# Recognizing a bacterial DUF4157 domain

The target, a bacterial DUF4157 domain-containing protein, presents a mixed surface of nonpolar side chains, charged groups and exposed backbone. A binder must cover the greasy parts while compensating each polar group it takes away from water. Here a 65-residue minibinder meets that problem with two helices, long loops and a terminal strand.

Target sequence: MKLIHANWYMKNITGLFSKDKGANRGFTAQYAVFWIFFKDKKDMTNQVLLNHELIHHEQVKELTPFLFLPVYLGNYVINLFRYKFDTDKAYRNILLEKEAYQNENNHTYRRNRKRYAWLFK

Starting binder: FNFDEDDEAVEKYLDRVLRANGYNPDEPVPPGAADAKDYKPAPPFLAFLAVLTVLFFPGLVEVVV

Here is the predicted structure of the unmutated complex.
Amino acid sequence: MKLIHANWYMKNITGLFSKDKGANRGFTAQYAVFWIFFKDKKDMTNQVLLNHELIHHEQVKELTPFLFLPVYLGNYVINLFRYKFDTDKAYRNILLEKEAYQNENNHTYRRNRKRYAWLFK
Amino acid sequence: FNFDEDDEAVEKYLDRVLRANGYNPDEPVPPGAADAKDYKPAPPFLAFLAVLTVLFFPGLVEVVV
């Protein structure tokens, strides 16, 4: 995959789905299989953010792009019912996201990662 | 899908970022040492919009790596 800087897109398009306003509008990174998009150049030098999205890339390589999204969304829907429609808890407890958040501070994690590690979170 | 060549370039970039920040790429970062609290990863369902942007609005993107 390639690393993309796209300030306008991240602020204005992803900003439609972000709660923040002004300079903080929009998401700072977006994993898109063949690309990782970044809002600002400083976000591209954030190793924690980079590693978070690279963990998703490992998940996509093992699941394929076609299964990653259904597994992700299916887990999210289950979590919406499990957590009484608390969208933050539903998101944070997606197994694929739990793996990424739990290991984003460890840039050597992906070297020793077992296949389907997200299943055991 | 074959990501090997581009993924290698990204790994080399990450190594450069880590060294520039004073870390050894072969050692884990201590917990909290690089905790950037202002980062917000996007939900993956937005990836569809990213694909359309690359295909139809390439002037909005800058390939860095």

All structures and binding effects described here are computed predictions, not laboratory measurements. Each trial changes the binder and is compared with the parent sequence, the best design so far, which only an improvement replaces.

## The first helix and the terminal strand

In trial 1, predicted binding with N21R holds about level. Arginine keeps the asparagine's hydrogen bond from the first helix to target Gln47 and adds one to the backbone of target Thr45, without evident benefit.

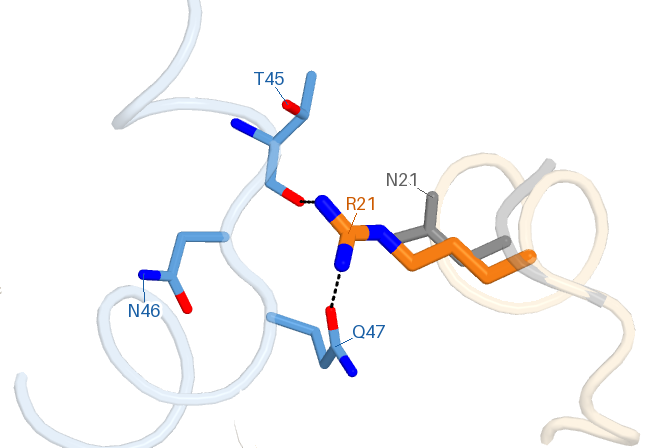
N21R, with the old side chain gray, the new one orange, and target Thr45, Asn46 and Gln47 blue. The close-ups each come from a single predicted structure, whose polar contacts are dashed; the text counts only contacts that most of the models share.

Trial 2 combines Y13M, Y23T and V64M, and the prediction is strongly unfavorable. Binder Tyr13 lies against target Leu3, Met44 and Leu50 and hydrogen-bonds to the Met44 backbone, whereas methionine reaches only target Met1 and Leu3. That loss may outweigh the contacts added at positions 23 and 64, although no change is isolated.

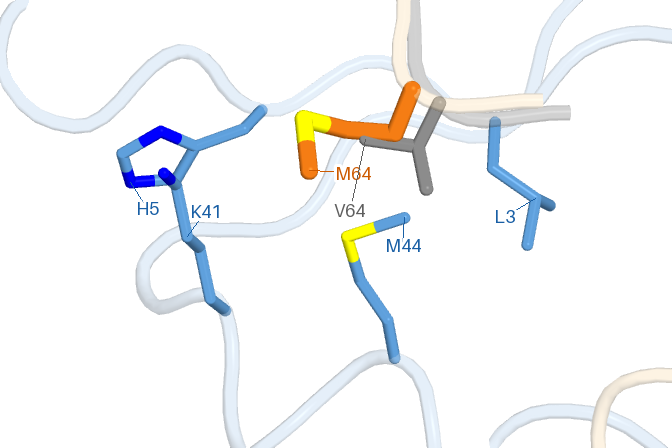
V64M beside target Leu3, His5, Lys41 and Met44.

Compared with the parent sequence, the binder carrying P41D, E62D and V64D in trial 3 loses predicted affinity. Asp41 hydrogen-bonds to target His52, where proline simply rested, but brings a probably costly negative charge near target Glu53 and Glu97. In the binder's strand, the shorter Asp62 keeps the salt bridge to target Lys41 but loses a hydrogen bond to target His5.

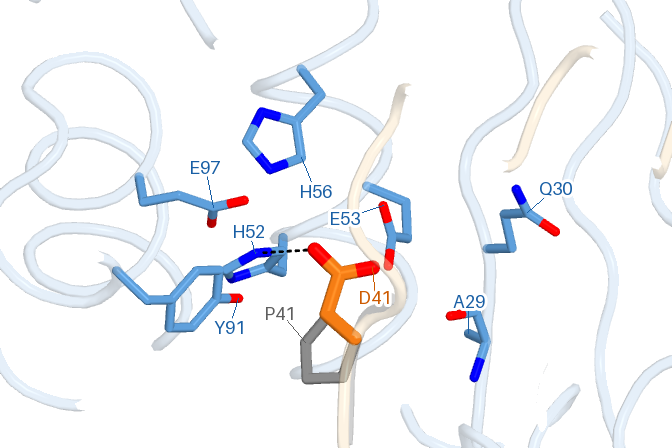
P41D beside target His52, Glu53 and Glu97.

L14Y, in trial 4, merits a look because it leaves predicted binding about the same. Tyrosine retains leucine's contacts with target Gln47 and Leu50 and extends to Asn51, Leu54 and His107. Binder Val10 meanwhile loses target Leu54, so some coverage merely changes hands. The change is not kept.

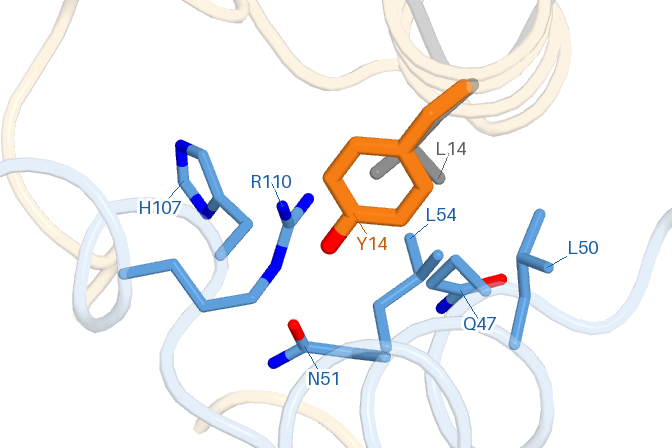
L14Y among target Gln47, Leu50, Asn51, Leu54 and His107.

Swapped into the parent sequence in trial 5, E11D, L49Y and V64R impair predicted binding. Positions 11 and 49 keep their partners. Arg64, however, places a positive charge near target Lys41, and binder Glu62 loses its salt bridge to that lysine, suggesting an electrostatic penalty.

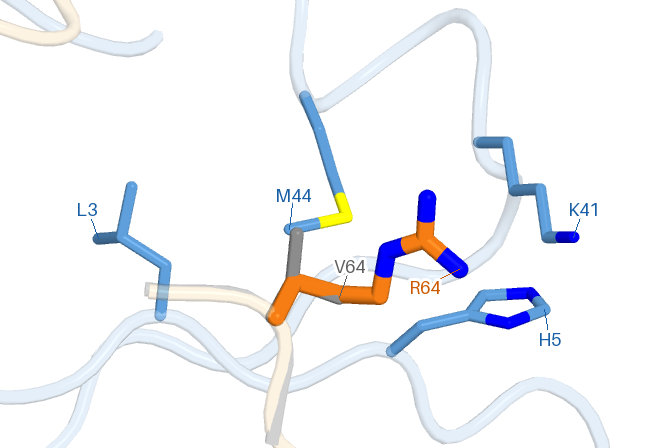
V64R beside target Leu3, His5, Lys41 and Met44.

## The loops and the start of the second helix

In trial 6, modelled binding with D6W, D38T and P43I worsens sharply. In the parent sequence, Asp6 pairs with target Lys2, Asp38 grazes target Thr28, and Pro43 rests on target Phe27. The variant cannot be placed reliably, so its contacts offer no explanation.

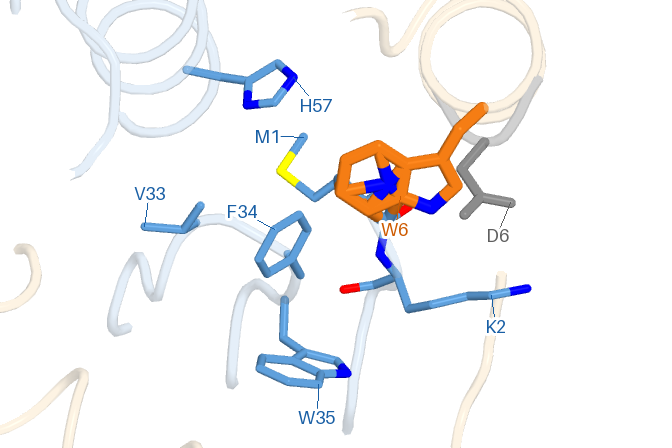
D6W with target Met1, Lys2, Phe34 and His57.

Trial 7 makes P44R, with essentially no predicted effect. Proline touches target Phe68 and Tyr72, while arginine gives up Phe68 and forms salt bridges with target Glu53 and Glu97. The cost of dehydrating these charges, along with hydrogen bonds lost by binder Lys40, may cancel the benefit.

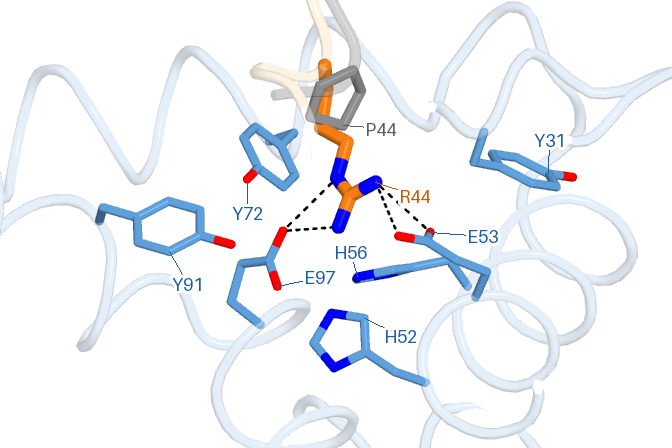
P44R among target His52, Glu53, His56, Tyr72 and Glu97.

Relative to the parent sequence, the binder carrying D6G, D35F and A36P in trial 8 gains predicted affinity. Phe35 covers target Val48 and Asn105, where aspartate had no steady partner, and Pro36 settles against target Asn46. Gly6 gives up the salt bridge to target Lys2. Added nonpolar burial and a stiffer loop are plausible causes, but the credit cannot be divided. All three changes are carried forward.

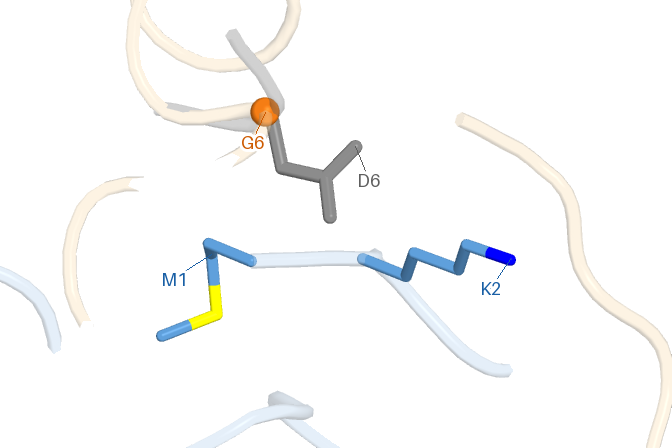
D6G beside target Met1 and Lys2.

The F3Q, L14K and N24S combination in trial 9 is instructive because it impairs predicted binding. Gln3 loses phenylalanine's contact with target Pro65, and Ser24 loses a backbone hydrogen bond to target His107. Lys14 finds hydrogen bonds but sits near the like charge of target Arg110. Any of these could contribute.

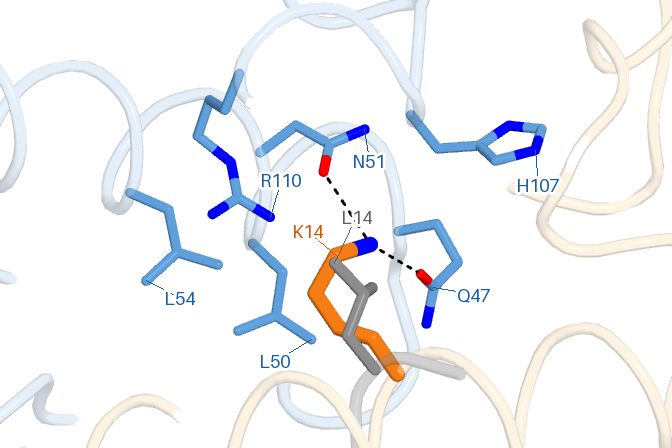
L14K among target Gln47, Asn51, Leu54 and Arg110.

Introduced alone in trial 10, D38P weakens predicted binding. Neither residue makes much contact, but binder Phe35 loses target Val48 and binder Pro36 loses target Asn46. Proline's restricted backbone probably pulls the neighboring loop out of position.

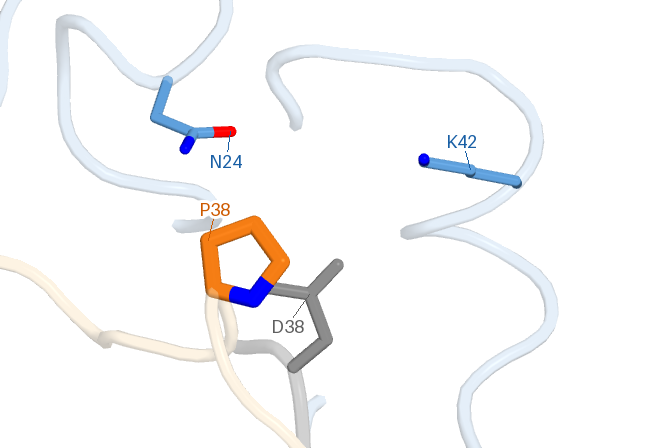
D38P with target Asn24 and Lys42.

## The first helix and its flanks

In trial 11, predicted binding with E5V, D7E and Y13R worsens greatly. The changes alter binder Asp7, which bonds to target His57 and Lys61, and put a charge where Tyr13 meets nonpolar target side chains. Either could be costly, but the variant yields no dependable structure to inspect.

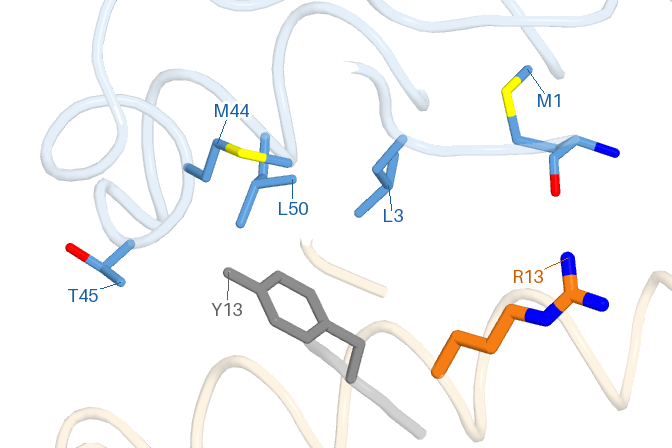
Y13R laid onto the parent sequence's pose, near target Leu3, Met44 and Leu50.

Trial 12 makes L14Y in the current parent sequence, and the prediction is favorable. The ring again adds target Asn51 and Leu54 to leucine's contacts, while binder Phe3 gains a backbone hydrogen bond with target Met1. Since the same change is neutral in trial 4, its value appears to depend on the surrounding sequence. Tyr14 is carried forward.

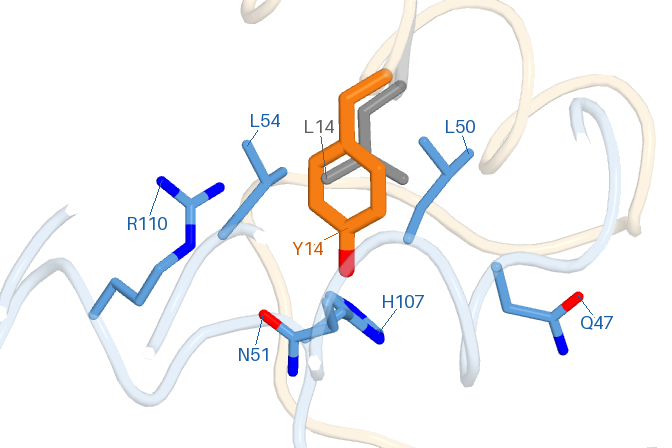
L14Y among target Gln47, Leu50, Asn51 and Leu54.

Against this new parent sequence, the binder carrying D7P, L18I and N24D in trial 13 shows lower predicted affinity. Proline forfeits aspartate's hydrogen bonds to target Met1 and His57 and its salt bridge to target Lys61, a likely source of the loss. Ile18 also drops target Gln47, whereas Asp24 preserves the backbone bond to target His107.

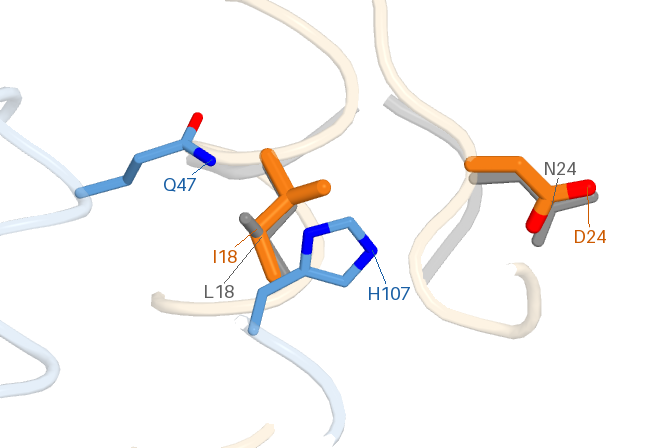
L18I and N24D beside target Gln47 and His107.

## Nonpolar contacts along the helices and strand

Trial 14, with E27H, A47V and V61L, deserves attention because it reduces predicted binding. Each position keeps its target partners: His107, Ala32, and the Ile4 and Phe37 pair, respectively. Binder Phe3 loses some distant contacts, but the local ones do not explain the result.

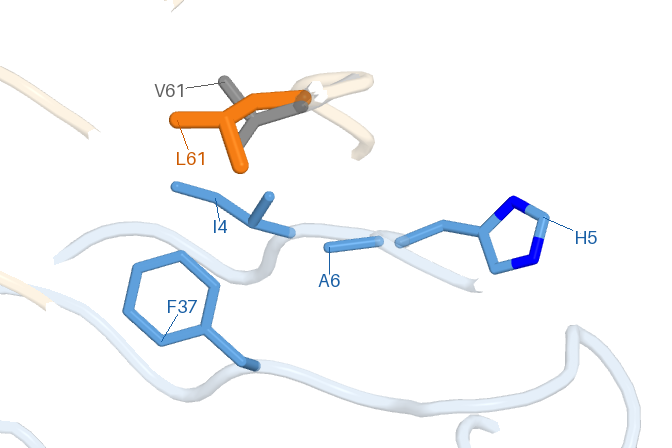
V61L beside target Ile4 and Phe37.

Placed in the parent sequence in trial 15, Y13F, L18I and L49F leave predicted binding essentially unaltered. Phe13 still covers target Leu3, Met44 and Leu50 without tyrosine's hydrogen bond, suggesting that the ring matters more than the hydroxyl. Phe49 keeps leucine's contacts with target Tyr9, Ile13 and Phe17, and Ile18 again drops target Gln47.

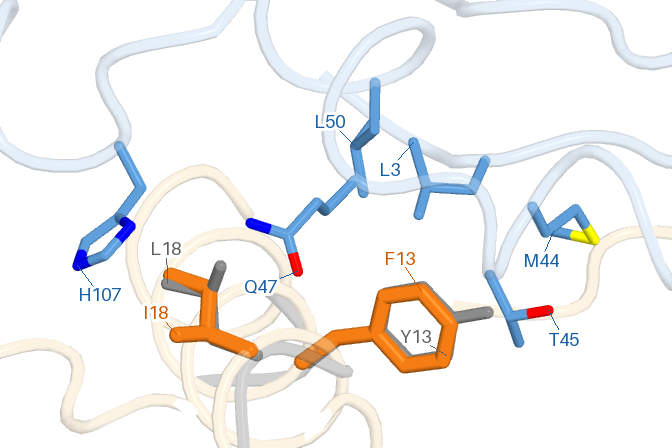
Y13F and L18I with target Leu3, Met44, Gln47, Leu50 and His107.

In trial 16, computed binding with P43I, E62S and V63R falls steeply. Ser62 loses glutamate's bonds to target His5 and Lys41, and Arg63 loses valine's contact with target Ile4, as though part of the strand has lifted away. Ile43 keeps target Phe27 but not Tyr91, and may share the blame.

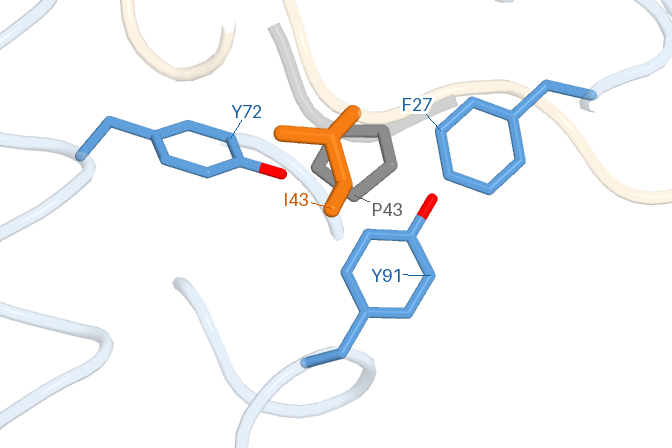
P43I beside target Phe27, Tyr72 and Tyr91.

## The helical faces and adjoining loops

Trial 17 makes Y14H, and the prediction is unfavorable. Histidine gains a hydrogen bond to target Arg110 but loses tyrosine's contacts with target Gln47 and Asn51. Broad coverage seems more valuable here than the added polar bond.

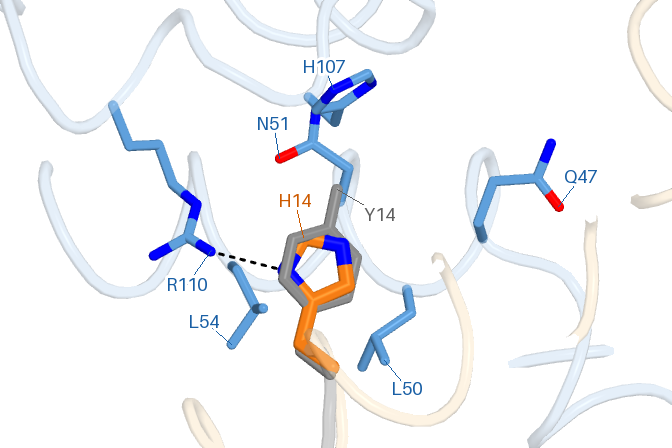
Y14H among target Gln47, Leu50, Asn51, Leu54 and Arg110.

Compared with the parent sequence, the binder carrying P25Y, D26E and V29I in trial 18 shows a large loss of predicted affinity. This loop keeps its links to target His107 and Arg111 and even adds contacts, though binder Pro36 leaves target Asn46 and Gln47. Losing proline's rigidity at position 25 may matter, but the contacts do not readily explain so large a drop.

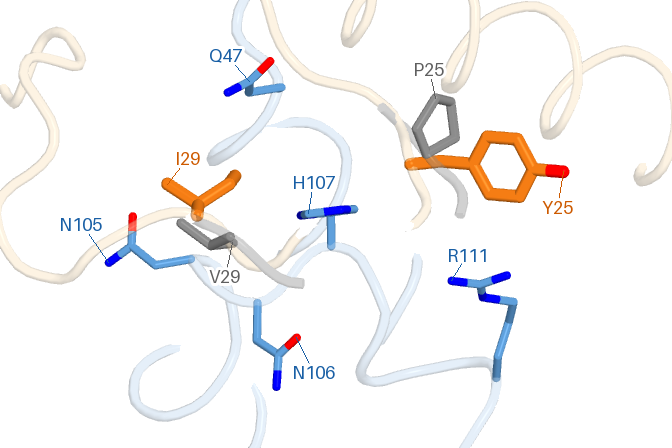
P25Y and V29I near target Asn105, His107 and Arg111.

The D4L, G6Y and A50L set in trial 19 is of interest because it greatly impairs predicted binding. Leu50 touches more of the target than alanine but loses the backbone hydrogen bond to target Tyr9, possibly through crowding. Leu4 meets target Lys61, Tyr6 finds no steady partner, and binder Phe3 and Glu5 lose their backbone pairing with target Met1.

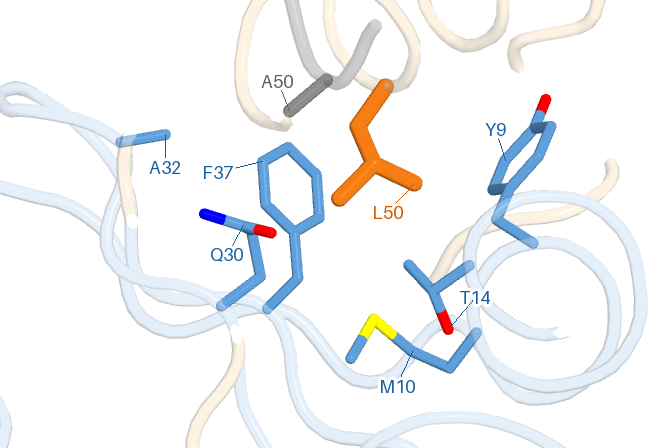
A50L among target Tyr9, Thr14, Gln30 and Phe37.

## The whole interface

The best design carries D6G, L14Y, D35F and A36P. It is predicted to bind far better than the starting binder, with a confidently modelled interface.

Final binder: FNFDEGDEAVEKYYDRVLRANGYNPDEPVPPGAAFPKDYKPAPPFLAFLAVLTVLFFPGLVEVVV

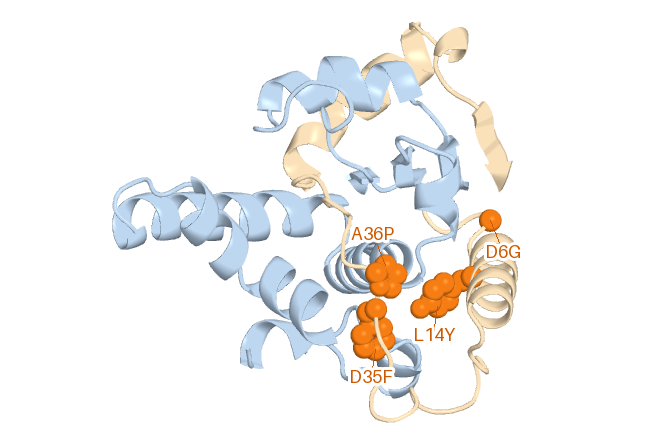
The final complex, with the target pale blue, the binder pale orange and the changed side chains as orange spheres.

The predictions favor broad nonpolar coverage secured by well-placed polar bonds. On the binder's first helix, that means an aromatic ring at position 13 over target Leu3, Met44 and Leu50, and aspartate at position 7 facing target His57 and Lys61. Tyrosine is preferred at position 14 when binder Gly6, Phe35 and Pro36 are present. The second helix presents nonpolar side chains, with leucine or phenylalanine tolerated at position 49. The strand pairs with the backbone of target Leu3 and His5, with binder Glu62 facing target Lys41 and valines alongside.

The predictions disfavor proline at binder position 38 and histidine in place of Tyr14. Less certainly, because the evidence comes from combined changes, they disfavor bulky residues at binder positions 6 and 50, replacement of binder Pro25 or Pro43, and like charges near target Lys41, Glu53, Glu97 or Arg110. Extra hydrogen bonds or salt bridges alone do not ensure better predicted binding.